Substitutions in a minibinder against a Clostridium DUF2383 domain-containing protein

Target, a DUF2383 domain-containing protein from Clostridium: MNSENIKNLNFLLESEYIAIDSFESLINHANDINIKTKLQNIQRTHKQHTLQISTKIQDLGGRPSGSIGIQGVVAETISNIKHLGTTDNISYLKEALQGEFMAIKTINELITNNSAFSNSTILNNIIKDHQNNIDSLNNIINTSK

Starting minibinder: MTYEERQEKAIELLLEAYELYKYFRMFGGEESEPILDELSRIIRKLADYLKGGRPEVVDIEEVERRLEKIKKIKNQ

Computed backbone of the complex, before any changes:
Amino acid sequence: MNSENIKNLNFLLESEYIAIDSFESLINHANDINIKTKLQNIQRTHKQHTLQISTKIQDLGGRPSGSIGIQGVVAETISNIKHLGTTDNISYLKEALQGEFMAIKTINELITNNSAFSNSTILNNIIKDHQNNIDSLNNIINTSK
Amino acid sequence: MTYEERQEKAIELLLEAYELYKYFRMFGGEESEPILDELSRIIRKLADYLKGGRPEVVDIEEVERRLEKIKKIKNQ
């Protein structure tokens, strides 16, 4: 059904907006220009995903979500608990890394369990982008003390 | 229950509620909308509590009972 497919795509869209906000914070706290540029490139990829997913939702006759929803409530709550009274860039980088893994897991579950997505070129390309982001984040973490 | 024990339990319940939310969002179909609404309310209450809300606003034992009922629906 288009309505269920629209709901699933909006769930992914919301996760991309959460990632954009996470990288905004990482970028604002980055002191090294080379690391900052790499983080900006990753954030740009998430911005491109929001455009791609939003267009697909519109093509199905749906309305792209404008909010981060329950995913955002959970993500913000857990992040705040983990970082009570401290700001640790490596911990925030590892949270962003976990977000990339979770996005891949979610997209794979959609592809496996929903025939509307099983041959989706856009979702497969988004998975590849998340894999590249994981490689970039690991490189940043390994070169940061 | 101590303050720390309540905090740890609330975190555990938040994560459990979120796992159930993801399951029903992805696989529950149209009939799961009331379950998603209840999970959203539970998640928001637990989040408010963990942000420094009043202890009496969240009944931890009642939340736990509600989540167990929802788990049984998932396992059917």

All structures and binding effects described here were computed rather than measured, and may be mistaken.

Step 1. The starting binder received L14F and A47E. L14 had packed against target T77 and I78, and A47 against T77. Predicted binding was weaker, and the start remained the working design. F14 traded target I78 for V74, E47 met V73, and binder L50 lost T77 and I81. The larger side chains may have pushed the helices away from this mostly nonpolar surface.

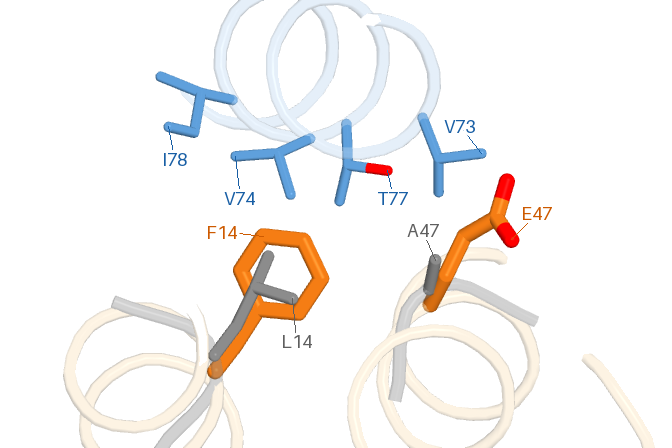
L14F and A47E near target V73, V74, T77 and I78, with old side chains gray, new ones orange and target residues blue. In every panel, a dashed line is a polar contact in that particular model; the text follows the consensus of the predictions, so the two can differ.

Step 2. Y21V and I43V changed two binder residues that rested on target I70. The pair was predicted to weaken binding greatly and was discarded. Both valines still touched I70, and V43 also reached target V73 and V74. The contacts did not explain the loss, although valine may have covered less surface than the tyrosine ring.

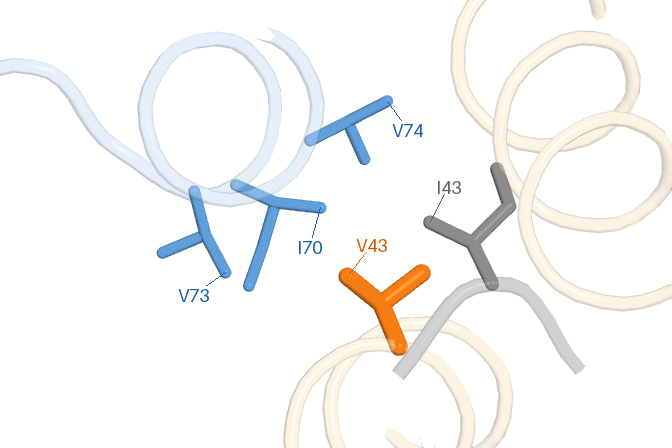
I43V with target I70, V73 and V74.

Step 3. I11Y and Y18I replaced I11, which touched target I81, and Y18, which lay against Q71 and V74. Predicted binding weakened, so neither was kept. Y11 added target I78, while I18 retained only V74. Neighboring contacts rearranged, with binder L14 moving from target I78 to V74, perhaps into a poorer fit.

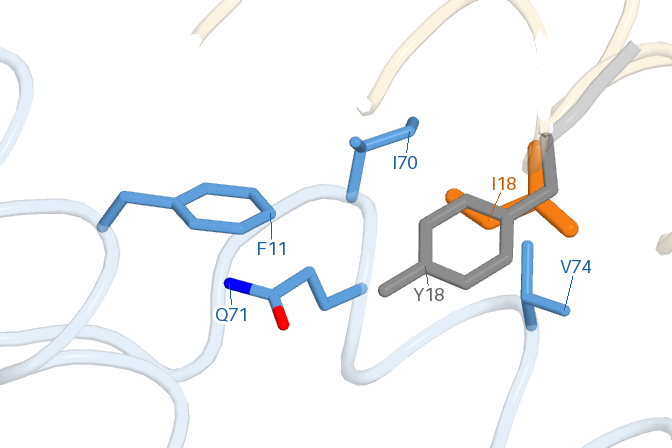
Y18I with target F11, I70, Q71 and V74.

Step 4. R25M and M26L altered the end of the binder's first helix. R25 had hydrogen-bonded to the backbone of target K7 and touched F11, while M26 met T106 and L110. Predicted binding was much stronger, and this became the working design. M25 lay against target K7 and F11, L26 added F11 to the earlier contacts, and both formed backbone hydrogen bonds with N8. Binder G29 and E30 gained hydrogen bonds to target K7 and S3, respectively. Together, the substitutions probably buried F11 better and seated the adjoining loop.

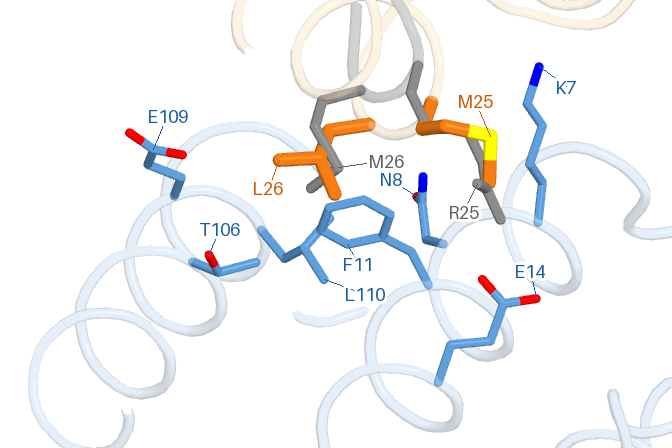
R25M and M26L with target K7, N8, F11, T106 and L110.

Step 5. F27L and R44I replaced side chains that contacted target N113 and I70, respectively. Predicted binding was much weaker, and both were dropped. I44 kept I70, but L27 only grazed target E4. Binder M25 and L26 lost their bonds to target N8, and L26 left F11, suggesting that the aromatic ring had helped position this helix end.

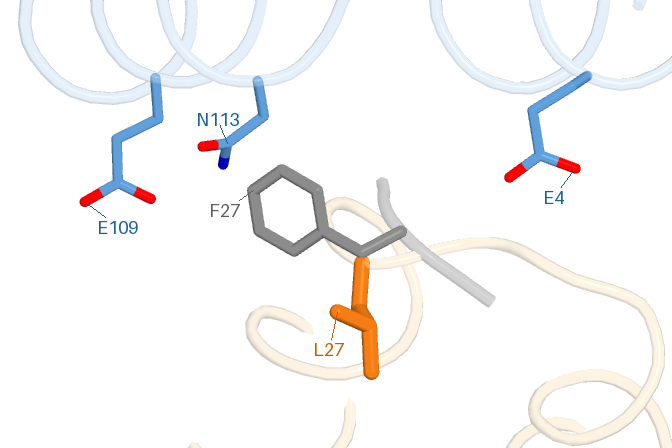
F27L with target E4, E109 and N113.

Step 6. S40W and A47H were made in the binder's second helix, where S40 faced target I70 and A47 faced T77. They were predicted to weaken binding sharply and were not retained. The complex could not be modelled reliably, leaving the new contacts unknown. One or both rings may have been too bulky for these sites.

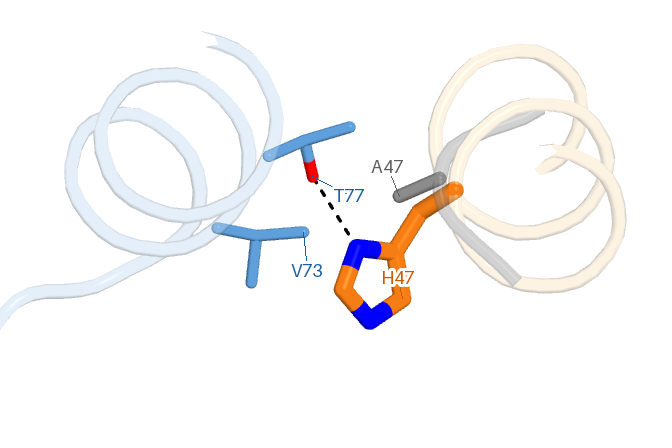
A47H with target V73 and T77.

Step 7. Y18G removed the side chain lying on target Q71 and V74, and K22R replaced a lysine touching F11. Predicted binding was stronger, and both entered the working design. G18 scarcely reached V74. R22 packed against target F11 and M102, hydrogen-bonded to T106 and formed a salt bridge with E109. These interactions plausibly outweighed its proximity to the positive target K105, although removing the tyrosine may also have helped.

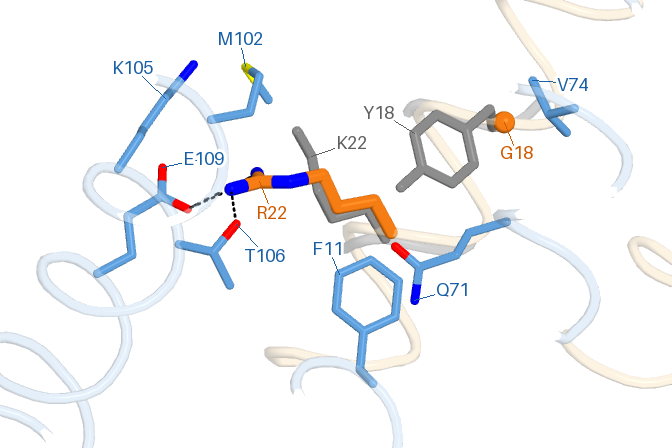
Y18G and K22R with target F11, Q71, V74, M102, K105, T106 and E109.

Step 8. G18V and F24A changed residues in only marginal contact with target V74 and K7, respectively. Predicted binding became much weaker, and the working design stood. V18 packed against V74 and A24 remained peripheral, while binder I43 lost target V73. Valine may have wedged the surfaces apart, or F24 may have supported the binder's own fold.

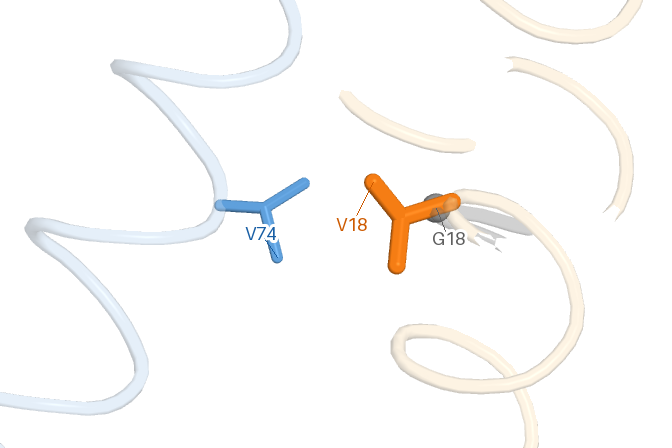
G18V with target V74.

Step 9. L36I and K51N replaced L36, which lay against target K7, and K51, which brushed E76 and T77. Predicted binding was about the same, and neither was adopted. N51 hydrogen-bonded to T77, but I36 largely withdrew from K7, whose hydrogen bond with binder S32 gave way to one with the G28 backbone. Gains and losses may have cancelled.

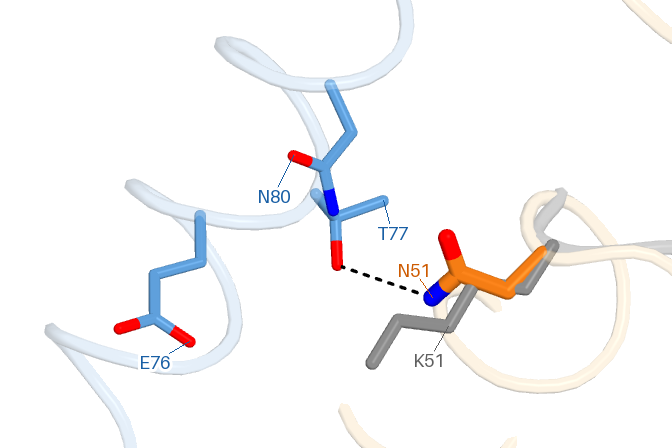
K51N with target E76, T77 and N80.

Step 10. I11T and E30D shortened I11, which touched target I81, and E30, which packed against and hydrogen-bonded to S3. Predicted binding hardly changed, so the working design was retained. T11 only skimmed target I78 and I81, while D30 kept the hydrogen bond alone. The lost packing, at opposite ends of the interface, apparently mattered little.

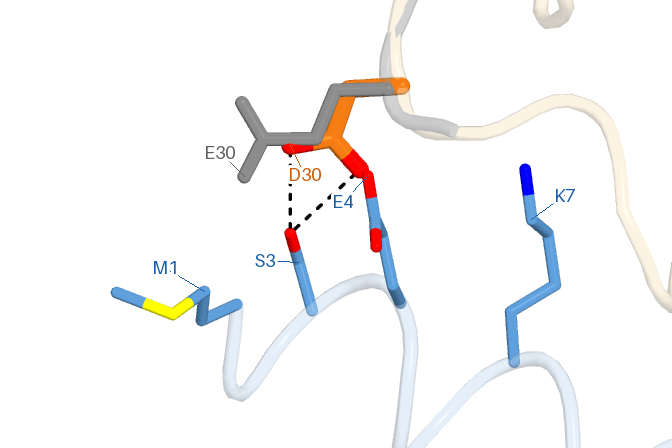
E30D with target M1, S3, E4 and K7.

Step 11. E30D was next combined with L36I, at positions that contacted target S3 and K7, respectively. The pair left predicted binding similar and was set aside. This time D30 lost the S3 bond and sat near the like-charged target E4, while I36 stayed on K7. The bond to S3 therefore seemed dispensable.

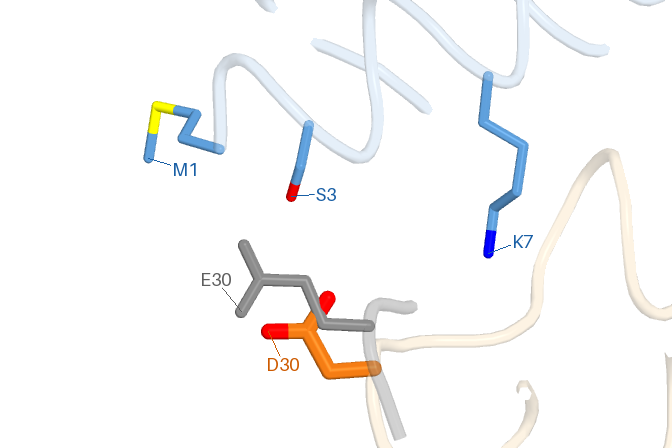
E30D with target M1, S3 and K7.

Step 12. I11T was paired with K72R. I11 had touched target I81, whereas K72, in the binder's third helix, had no persistent partner on the target. Predicted binding was essentially unchanged, and neither was carried forward. T11 still met I81, possibly through its methyl group, and R72 stayed out of the interface.

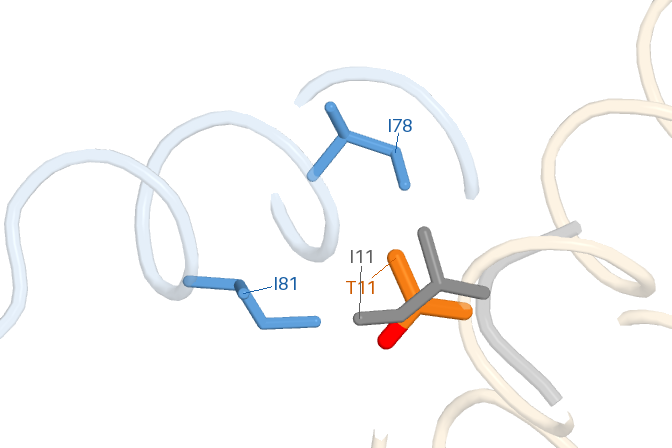
I11T with target I78 and I81.

Step 13. L26K and F27N introduced polar side chains. L26 had contacted target F11, T106 and L110 and made a backbone bond with N8, while F27 lay on E109 and N113. Predicted binding was far weaker, and the pair was rejected. K26 exchanged the leucine's contacts for a salt bridge to E109, binder R22 lost its own bridge there, and N27 made no lasting contact. The new ion pair probably could not replace the lost nonpolar packing and hydrogen bonds.

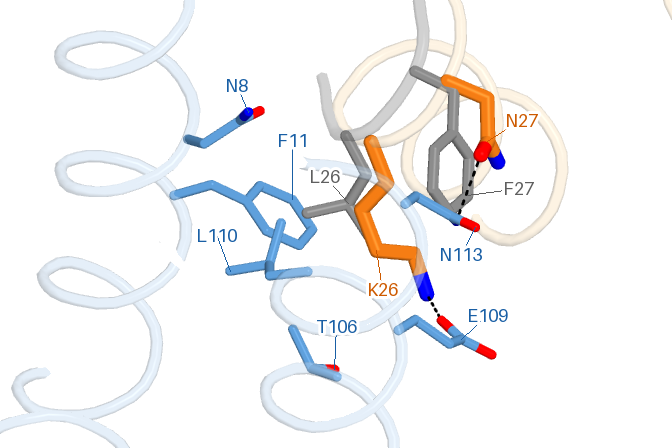
L26K and F27N with target N8, F11, T106, E109, L110 and N113.

Step 14. Y21A and R44E replaced Y21, which spanned target F11 and I70, and R44, which also touched I70. They were predicted to weaken binding and were not kept. A21 only grazed target I70 and Q71, E44 lost steady contact, and binder M25 shifted from target K7 to I70. Poorer cover of the hydrophobic F11 and I70 was a likely cause.

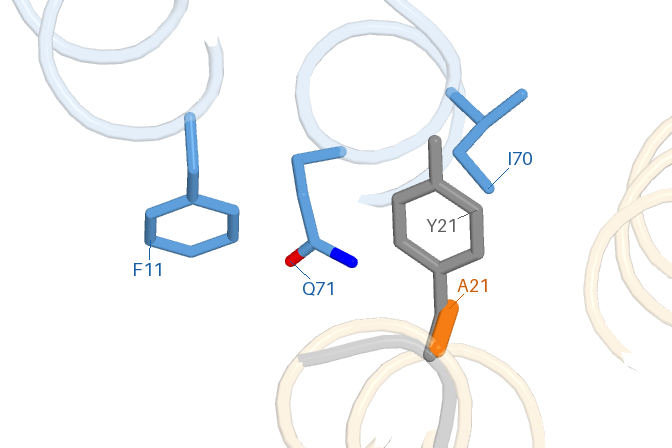
Y21A with target F11, I70 and Q71.

Step 15. E33V and L36M altered two partners of target K7, which formed a salt bridge with E33 and packed against L36. Predicted binding stayed comparable, and the working design was unchanged. The bridge disappeared, but M36 kept the packing. K7 gained backbone bonds with binder F24, M25 and G28 while losing its bonds with G29 and S32, a rearrangement that may have compensated.

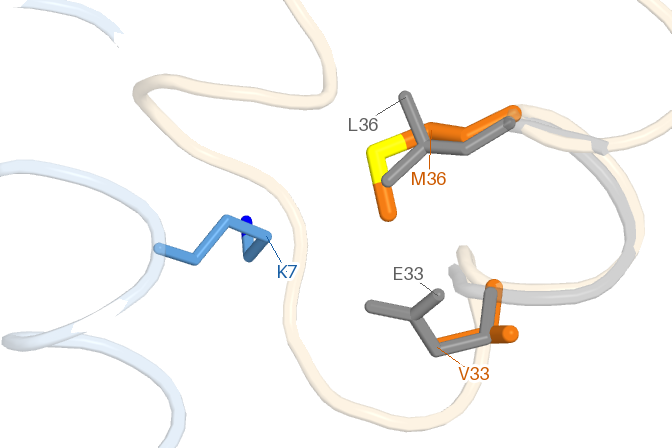
E33V and L36M with target K7.

Step 16. L15S and E30H replaced residues that contacted target I78 and S3, respectively. Little change in binding was predicted, and neither was adopted. S15 and H30 made only glancing contact with target I78 and E4, respectively, and binder S32 and L36 left K7. The contacts did not explain this tolerance, though those lost may have been too peripheral to matter.

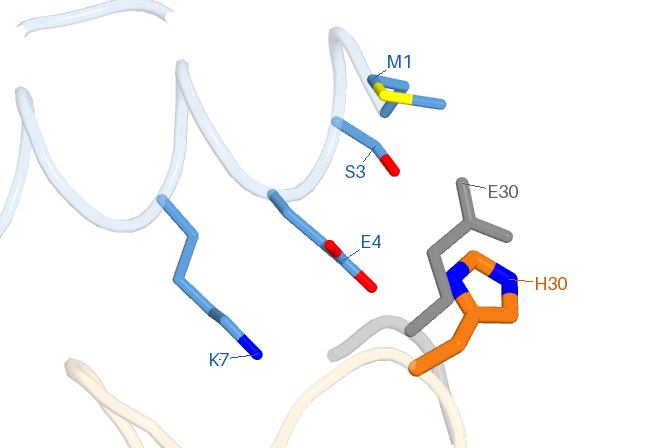
E30H with target M1, S3, E4 and K7.

The best design was that of step 7, carrying Y18G, K22R, R25M and M26L. Its interface was modelled with confidence, and its predicted binding was much stronger than that of the start.

Final minibinder: MTYEERQEKAIELLLEAGELYRYFMLFGGEESEPILDELSRIIRKLADYLKGGRPEVVDIEEVERRLEKIKKIKNQ

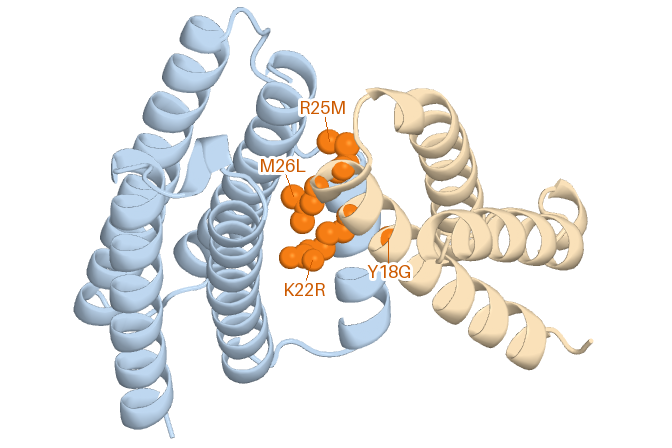
The final complex, with the target pale blue, the binder pale orange and side chains that differ from the start as orange spheres.

Overall, the predictions favored nonpolar cover of target F11 and L110, bordered by hydrogen bonds. In the binder, this meant methionine at 25, leucine at 26, aromatic rings at 21 and 27, and an arginine at 22 that reached target T106 and E109. Along the target surface from I70 to I81, they favored aliphatic binder residues at 14, 43 and 50 beside small ones at 18, 40 and 47. Binder positions 11, 15, 30, 33, 36 and 51 accepted some variation without predicted gain.

The predictions argued against polar side chains at binder 26 and 27, loss of the rings at 21, 24 or 27, β-branched residues at 18, and added bulk at 14, 40 or 47. Both replacements of binder R44 also accompanied weaker predicted binding. Because every step combined two substitutions, these preferences for individual positions remained inferences.